The target is probable glycine cleavage system H protein 3 from Saccharolobus solfataricus.

Target sequence: MKILGFTFPDDLLYEPEKHVWVRIEDNSVVSIGVTDLGQYMAGKIFQVTAKQKGEKVNGRSVLFSIESAKWIGKFRLPIEGEVFDVNEEVVKNPSIINERPYDSWIVKIRVEDMDIIKRTFKPIQEVYKQFEEEAKRVVR

Starting minibinder sequence: SAAEFRAFRKEYRSNAREIRAFARRNPGQRRELDAAVEFMSKFYKGLNEEDVEEARRKAEHQRAFLRRLRQ

Folding the sequences together gives this model.
Amino acid sequence: MKILGFTFPDDLLYEPEKHVWVRIEDNSVVSIGVTDLGQYMAGKIFQVTAKQKGEKVNGRSVLFSIESAKWIGKFRLPIEGEVFDVNEEVVKNPSIINERPYDSWIVKIRVEDMDIIKRTFKPIQEVYKQFEEEAKRVVR
Amino acid sequence: SAAEFRAFRKEYRSNAREIRAFARRNPGQRRELDAAVEFMSKFYKGLNEEDVEEARRKAEHQRAFLRRLRQ
């Protein structure tokens, strides 16, 4: 789906308050990244840090942080599990998030409860209105 | 401490207002600055006195940004 020039793939799940997308990779592993609108609002990203592979996480954990000249965001999500993988290309070259946000997953998590993922993150059809309202404020 | 957290929060809010004021005076940057302030607010929400180090880091970063903006 496109919303005011921003792309939101139909096969992902979204959390619009933090501008996070999730891809379910298999029965227990998810990839997490920042949406097209989210990277636009953040501006040019020059630093990403992430939890290390093998670390256990919960809703209070900072899964990753993103820094631009204008803003720092620490990403806490209601996800319990373990860091399965970290995208070293994103860590080494953070601005790739600005260029290809949906190819630039930041962390993969092996989750304890996939039902929490499906309750927290929604298809674009359920959340597009919030994205549209925010897009209106920044493009026009 | 709790007092430190409250001081950093007050500074963060005050500087956000100054960034919005600058944006109104500088229409060519308004969209970019309004988006930045919105993100500052969204990612500050939910912090409490246990998060004093995060609040300090955010206040320091925002202060540096505001200083650069005014040059």

All structures here are predicted, and every binding outcome is computed from them rather than measured.

## Design 1: p.Phe39Ala

Binder Phe39, in helix 2, rests against target His19, Gly38, Met41, Ala42 and Trp71, and its backbone hydrogen-bonds to Trp71. With p.Phe39Ala, the binder is predicted to fall far short of the baseline, the best design so far, which is still the starting sequence. The variant cannot be placed reliably on the target. A methyl group probably leaves too much of this largely nonpolar patch uncovered.

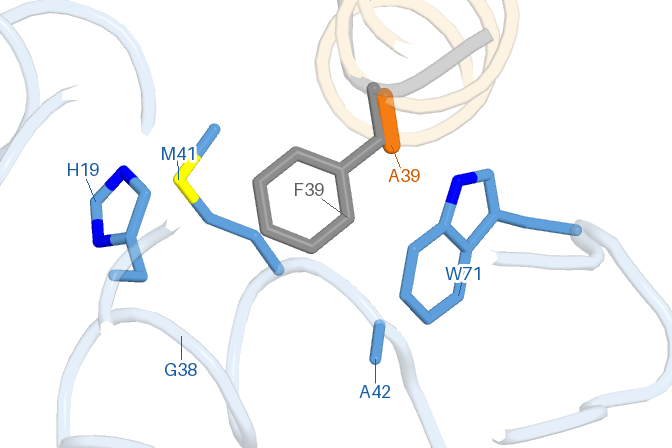
Close-up of p.Phe39Ala laid onto the earlier pose, with the old side chain gray, the new one orange, and target His19, Gly38, Met41, Ala42 and Trp71 blue. The close-ups each come from a single predicted structure, whose polar contacts are dashed; the discussion ignores those that don't recur across predictions.

## Design 2: p.Lys45Asn

Binder Lys45, in helix 2, forms a salt bridge with target Glu17. Applied to this binder, p.Lys45Asn is predicted to be detrimental. Asn45 finds no lasting partner, and binder Ala35 loses touch with target Met41. A short, neutral amide presumably cannot replace the charge pair.

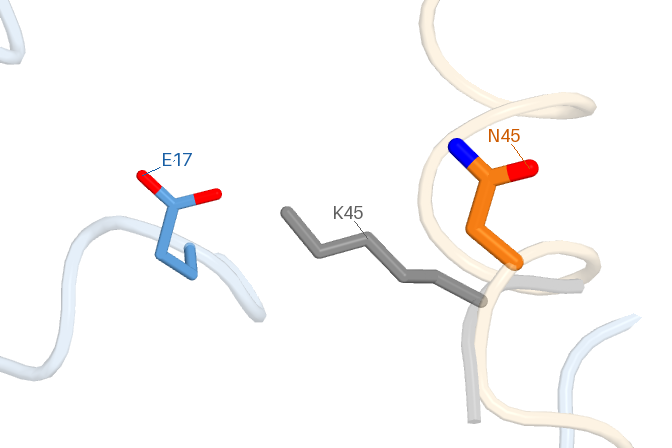
The p.Lys45Asn mutation beside target Glu17.

## Design 3: p.Glu32Asp, p.Phe39Leu, p.Met40Gln

In binder helix 2, Glu32 forms a salt bridge with target Lys70, Phe39 covers the patch around target Met41, and Met40 grazes target Lys70 and Trp71. The expected effect of these mutations on affinity is beneficial, and all three enter the baseline.

Asp32 hydrogen-bonds through its backbone to target Lys70, while Leu39 retains target Met41, Ala42 and Trp71. Gln40 lies against target Trp71 and hydrogen-bonds to the Ile72 backbone. Adding this polar bond while preserving nonpolar packing may explain the gain, but no mutation can be credited alone.

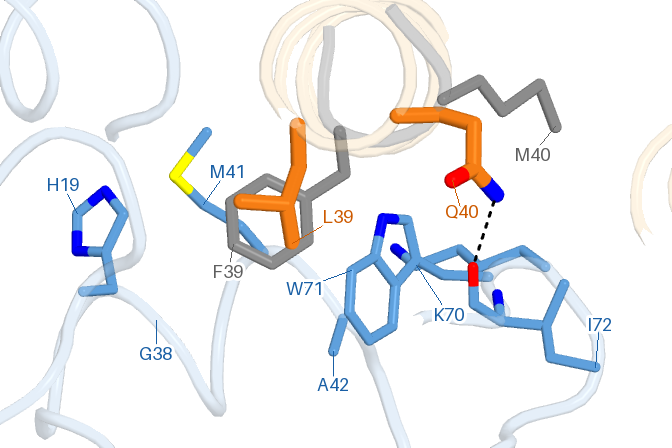
Mutations p.Phe39Leu and p.Met40Gln among target residues including Met41, Ala42, Trp71 and Ile72.

## Design 4: p.Ala36Leu, p.Phe43Tyr, p.Phe65Asn

In binder helix 2, Ala36 touches target Lys70, and Phe43 meets target Lys18, Trp71 and Phe75. Binder Phe65, in helix 3, contacts target Ala69 and Lys70. The binder with these mutations should bind far less avidly than the baseline.

It adopts a different pose: Leu36 brushes target Phe46 and Glu67, Tyr43 meets target Ser65, Ile72 and Lys74, and Asn65 has no stable contact. Extra bulk at 36 or 43, or lost packing at 65, could disfavor the original fit.

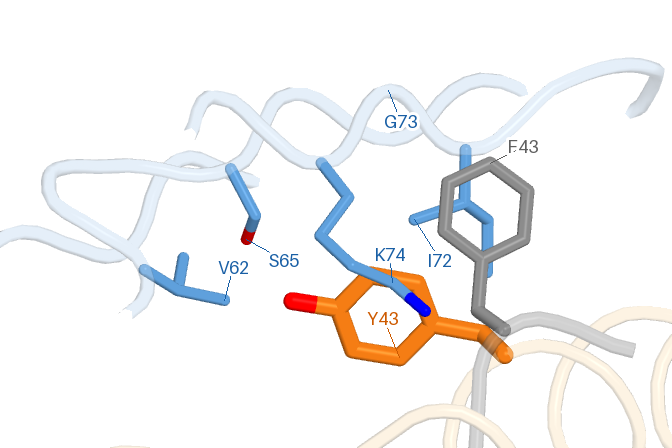
The p.Phe43Tyr site, with the old binder laid onto the new pose, near target Ser65, Ile72 and Lys74.

## Design 5: p.Leu39Tyr

Binder Leu39 sits against target Met41, Ala42 and Trp71. With p.Leu39Tyr, predicted binding comes out much weaker than for the baseline. Tyr39 keeps those partners and adds target His19, while binder Lys42 loses a hydrogen bond to the target Pro16 backbone. Since phenylalanine fits here in the starting design, the cost may lie in burying tyrosine's hydroxyl.

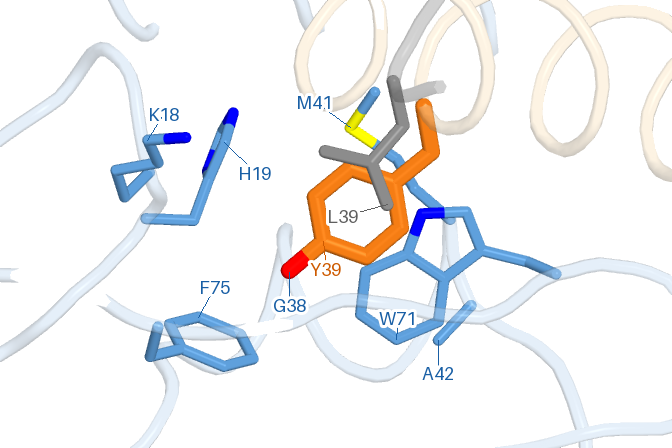
The p.Leu39Tyr mutation with target His19, Met41, Ala42 and Trp71.

## Design 6: p.Glu38His

Binder Glu38, in helix 2, touches target Met41 and pairs with target Arg137, but also lies against the negative target Glu134. Carrying p.Glu38His, the binder is predicted to outperform the baseline, and replaces it.

His38 contacts both charged residues and hydrogen-bonds to Glu134. Relief of charge repulsion likely outweighs the lost salt bridge, a reason to inspect every neighbor of a charged side chain. Contacts also shift elsewhere, with binder Phe43 gaining target Gly73 and binder Ala35 losing target Met41 and Val138.

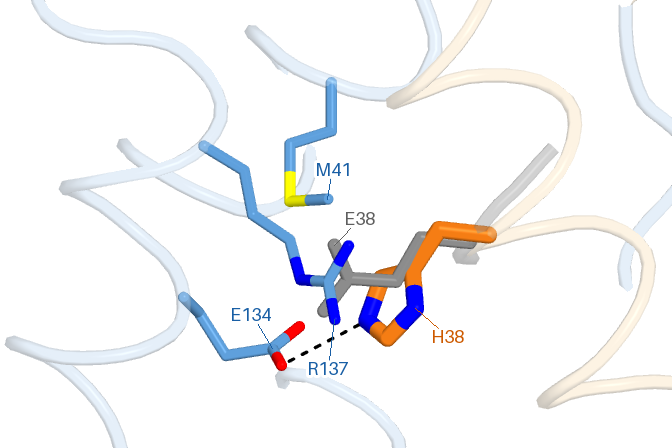
The p.Glu38His mutation with target Met41, Glu134 and Arg137.

## Design 7: p.Glu54Tyr, p.Arg57Trp, p.His61Asn

In binder helix 3, Glu54 and Arg57 form salt bridges with target Arg76 and Glu67, respectively. Binder His61 nestles among target Glu67 and Ala69 through Ile72, hydrogen-bonding to the Ser68 backbone. Together, the mutations are predicted to be highly detrimental. No dependable binding arrangement emerges, plausibly because bulky rings replace charged partners while position 61 shrinks.

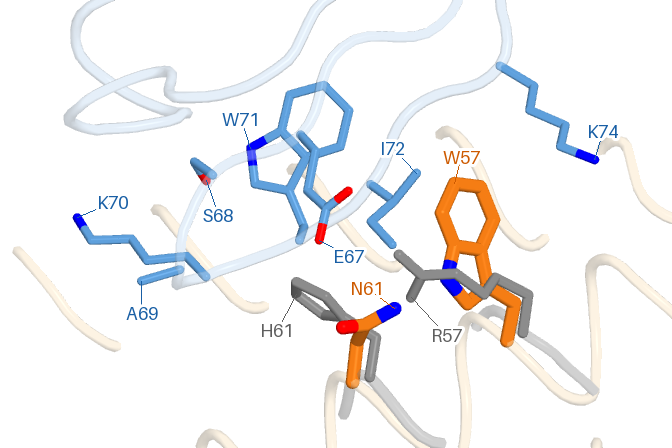
Mutations p.His61Asn and p.Arg57Trp with target Glu67 through Ile72 and Lys74.

## Design 8: p.Ala59Val

Binder Ala59, in helix 3, has no consistent target contact. No appreciable effect on affinity is expected from p.Ala59Val, and the baseline stands. Val59 also lacks a partner, which probably explains the tolerance. A salt bridge appears between binder Asp32 and target Lys70 without evident benefit.

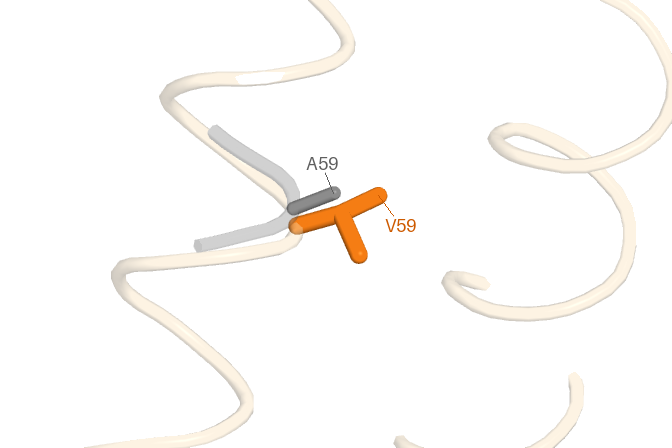
The p.Ala59Val mutation, with no target residue near enough to draw.

## Design 9: p.Arg13Glu

Binder Arg13, in helix 1, does not steadily engage the target. The binder with p.Arg13Glu should bind about as avidly as the baseline, so the mutation is not kept. Glu13 is equally unengaged, suggesting that this charge is too remote to matter.

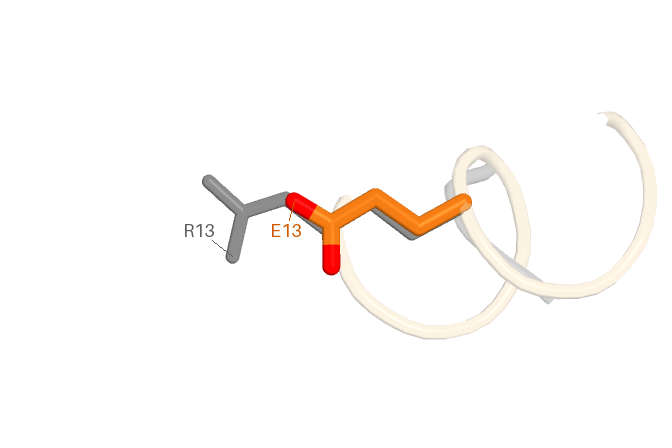
The p.Arg13Glu mutation, with no target residue within drawing range.

## Design 10: p.Leu39Tyr

Binder Leu39 still contacts target Met41, Ala42 and Trp71, now in a baseline carrying His38. With p.Leu39Tyr, modelled binding comes out far weaker. Tyr39 adds target His19 and Gly38 and even hydrogen-bonds to the target Lys18 backbone, while binder His61 loses target Ala69. These contacts do not readily explain the drop; the new bond may fail to repay the cost of accommodating the hydroxyl.

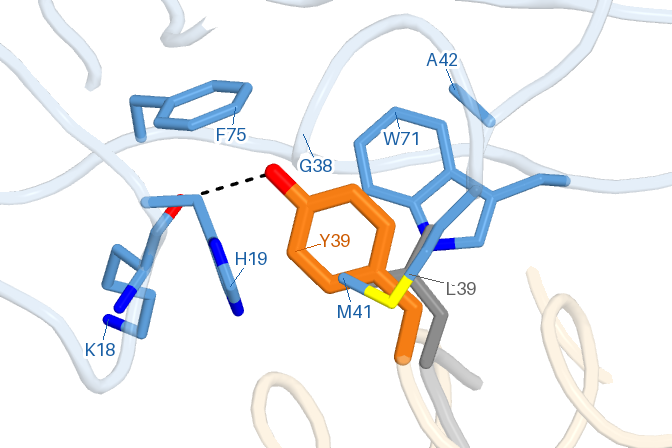
The p.Leu39Tyr mutation with target Lys18, His19, Gly38, Met41, Ala42 and Trp71.

## Design 11: p.Asp51Thr, p.Arg57Val, p.His61Ser

Binder Asp51, in a loop, forms salt bridges with target Arg60 and Arg76. Binder Arg57 pairs with target Glu67, and binder His61 bonds to the target Ser68 backbone. The mutated binder is predicted to underperform the baseline severely. Its placement is uncertain, perhaps because short, neutral side chains cannot sustain these interactions, though their separate effects are unknown.

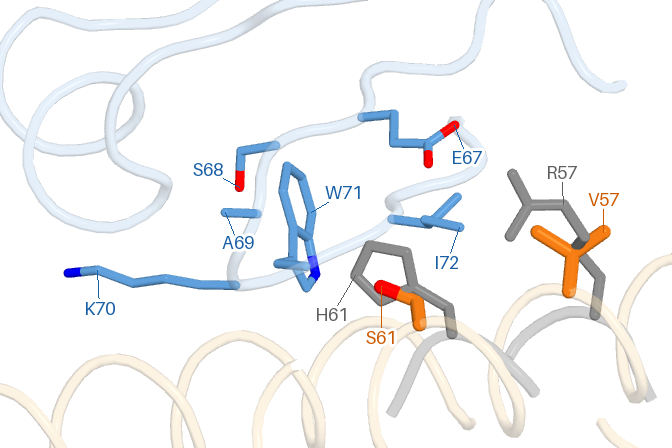
Mutations p.His61Ser and p.Arg57Val with target Glu67 through Ile72.

## Design 12: p.Lys42Asn, p.Phe43Tyr, p.Asp51Trp

Binder Lys42, in helix 2, bridges target Glu17 and Glu134. Neighboring Phe43 touches target Lys18, Trp71, Gly73 and Phe75, and binder Asp51 pairs with target Arg60 and Arg76. Applied together, these mutations are predicted to harm binding greatly. No reliable complex results. Lost charge pairs could be responsible, as could Tyr43, which also appears in design 4 but is not tested alone.

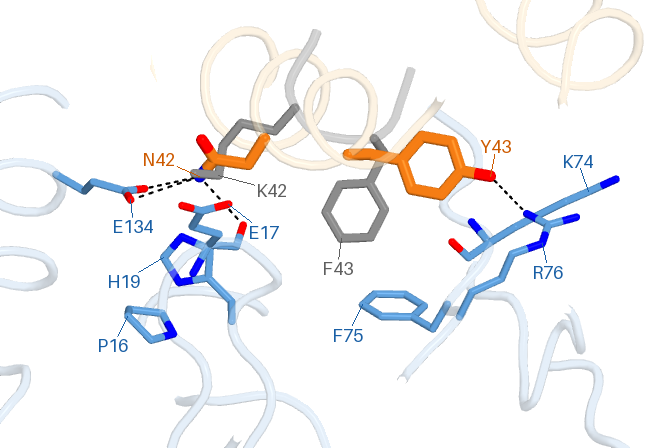
Mutations p.Phe43Tyr and p.Lys42Asn with target residues including Glu17, Phe75 and Glu134.

## Design 13: p.His61Phe

Binder His61 combines packing around target Trp71 with a hydrogen bond to the target Ser68 backbone. The computed effect of p.His61Phe on affinity is strongly detrimental. Phe61 still touches target Glu67, Lys70, Trp71 and Ile72, but the hydrogen bond disappears, as does binder Arg57's salt bridge to target Glu67. The site appears to need histidine's polar nitrogens as well as a ring.

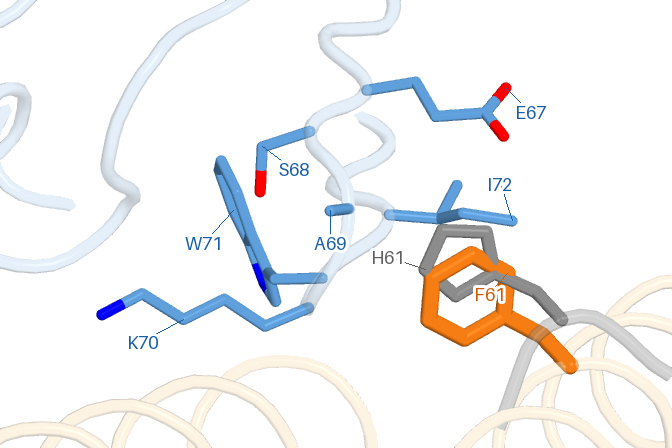
The p.His61Phe mutation with target Glu67 through Ile72.

## Design 14: p.His61Asp

Binder His61 lies against target Glu67 while bonding to the adjacent Ser68. The binder with p.His61Asp should bind much less avidly than the baseline. It has no trustworthy pose. Aspartate probably sacrifices ring packing and brings a repelling charge toward target Glu67.

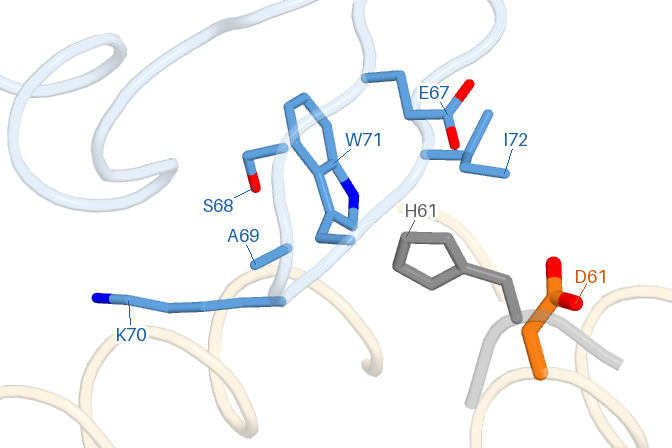
The p.His61Asp mutation beside target Glu67 through Ile72.

## Design 15: p.His61Glu

Here a longer acid replaces binder His61 alongside target Glu67 through Ile72. With p.His61Glu, predicted binding comes out far weaker than for the baseline. Again the binder cannot be positioned with confidence. Extra reach apparently remedies neither the missing ring nor the like charge.

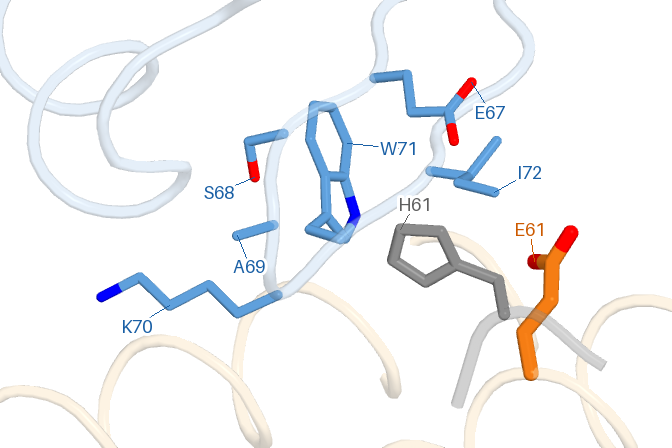
The p.His61Glu mutation beside target Glu67 through Ile72.

## Design 16: p.Phe65Leu

Binder Phe65, in helix 3, leans on target Ala69 and Lys70. With p.Phe65Leu, the binder is predicted to outperform the baseline, and the mutation is carried forward.

Leu65 retains only target Lys70. Elsewhere, binder Ala35 regains target Met41 and Val138, and binder Gln40 shifts its hydrogen bond from the target Lys70 backbone to that of Ile72, although binder Lys42 and Phe43 give up some contact. The smaller nonpolar side chain may let the helices settle more comfortably.

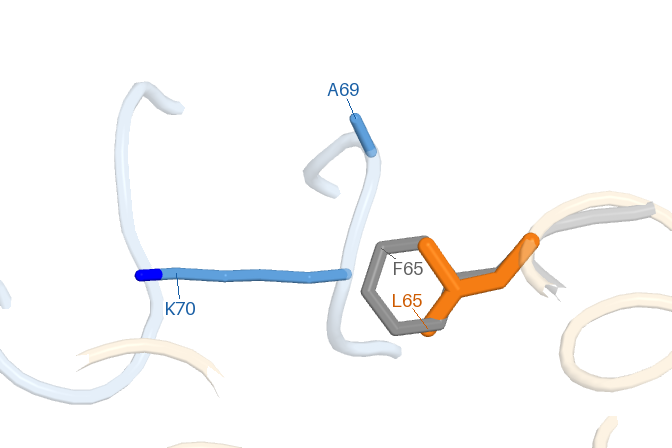
The p.Phe65Leu mutation with target Ala69 and Lys70.

## Design 17: p.Lys58Ile

Binder Lys58, in helix 3, hydrogen-bonds to the target Ile72 backbone. Applied to this binder, p.Lys58Ile is predicted to be roughly neutral, and the baseline stands. Ile58 only skims target Ile72, while binder Phe43 regains target Gly73. The flexible lysine's bond may contribute little, or the regained packing may offset its loss.

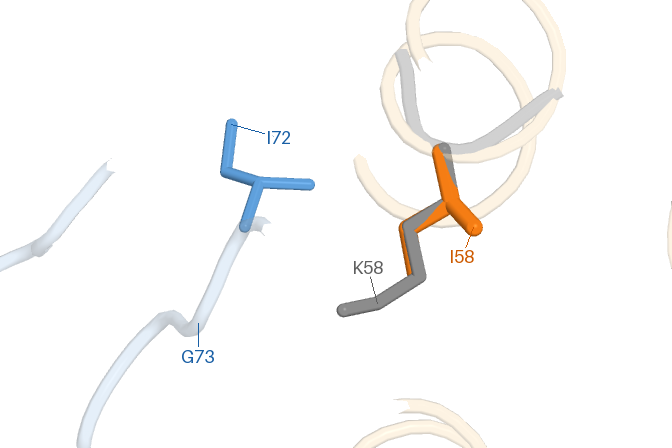
The p.Lys58Ile mutation with target Ile72 and Gly73.

## What the predictions favor

Design 16 is the best overall, with far stronger predicted binding than the start and a confidently modelled interface. It carries p.Glu32Asp, p.Glu38His, p.Phe39Leu, p.Met40Gln and p.Phe65Leu.

Final sequence: SAAEFRAFRKEYRSNAREIRAFARRNPGQRRDLDAAVHLQSKFYKGLNEEDVEEARRKAEHQRALLRRLRQ

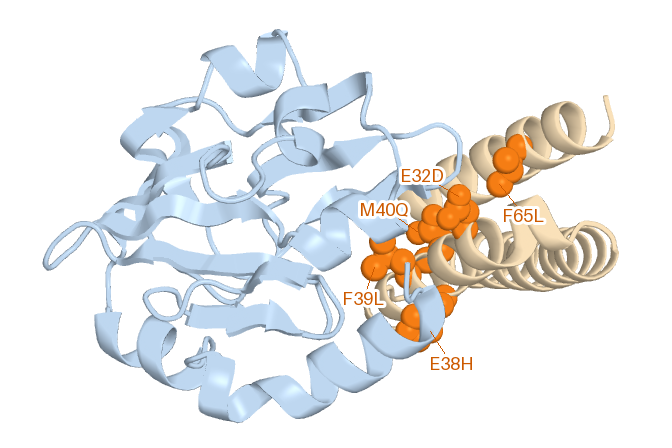
The whole final complex, with the target pale blue, the binder pale orange and side chains that differ from the start as orange spheres.

Binder helices 2 and 3 carry the interface. At its center, the predictions favor nonpolar side chains around target Trp71: leucine at binder position 39 and, less certainly, phenylalanine at 43. They favor histidine at 61, which both packs and bonds to the target backbone, histidine over glutamate at 38, and leucine over phenylalanine at 65. Binder Asp32 and Gln40 are supported only as a set with Leu39.

Around this center, the favored designs keep complementary charges: binder Lys42 and Lys45 toward target Glu17, binder Asp51 and Glu54 toward target Arg76, and binder Arg57 toward target Glu67. Of these, only Lys45 is tested alone. Binder positions 13, 58 and 59 tolerate the substitutions tried.

The predictions argue against alanine or tyrosine at binder position 39, phenylalanine or an acid at 61, an acid facing target Glu134, and removing several charge pairs at once.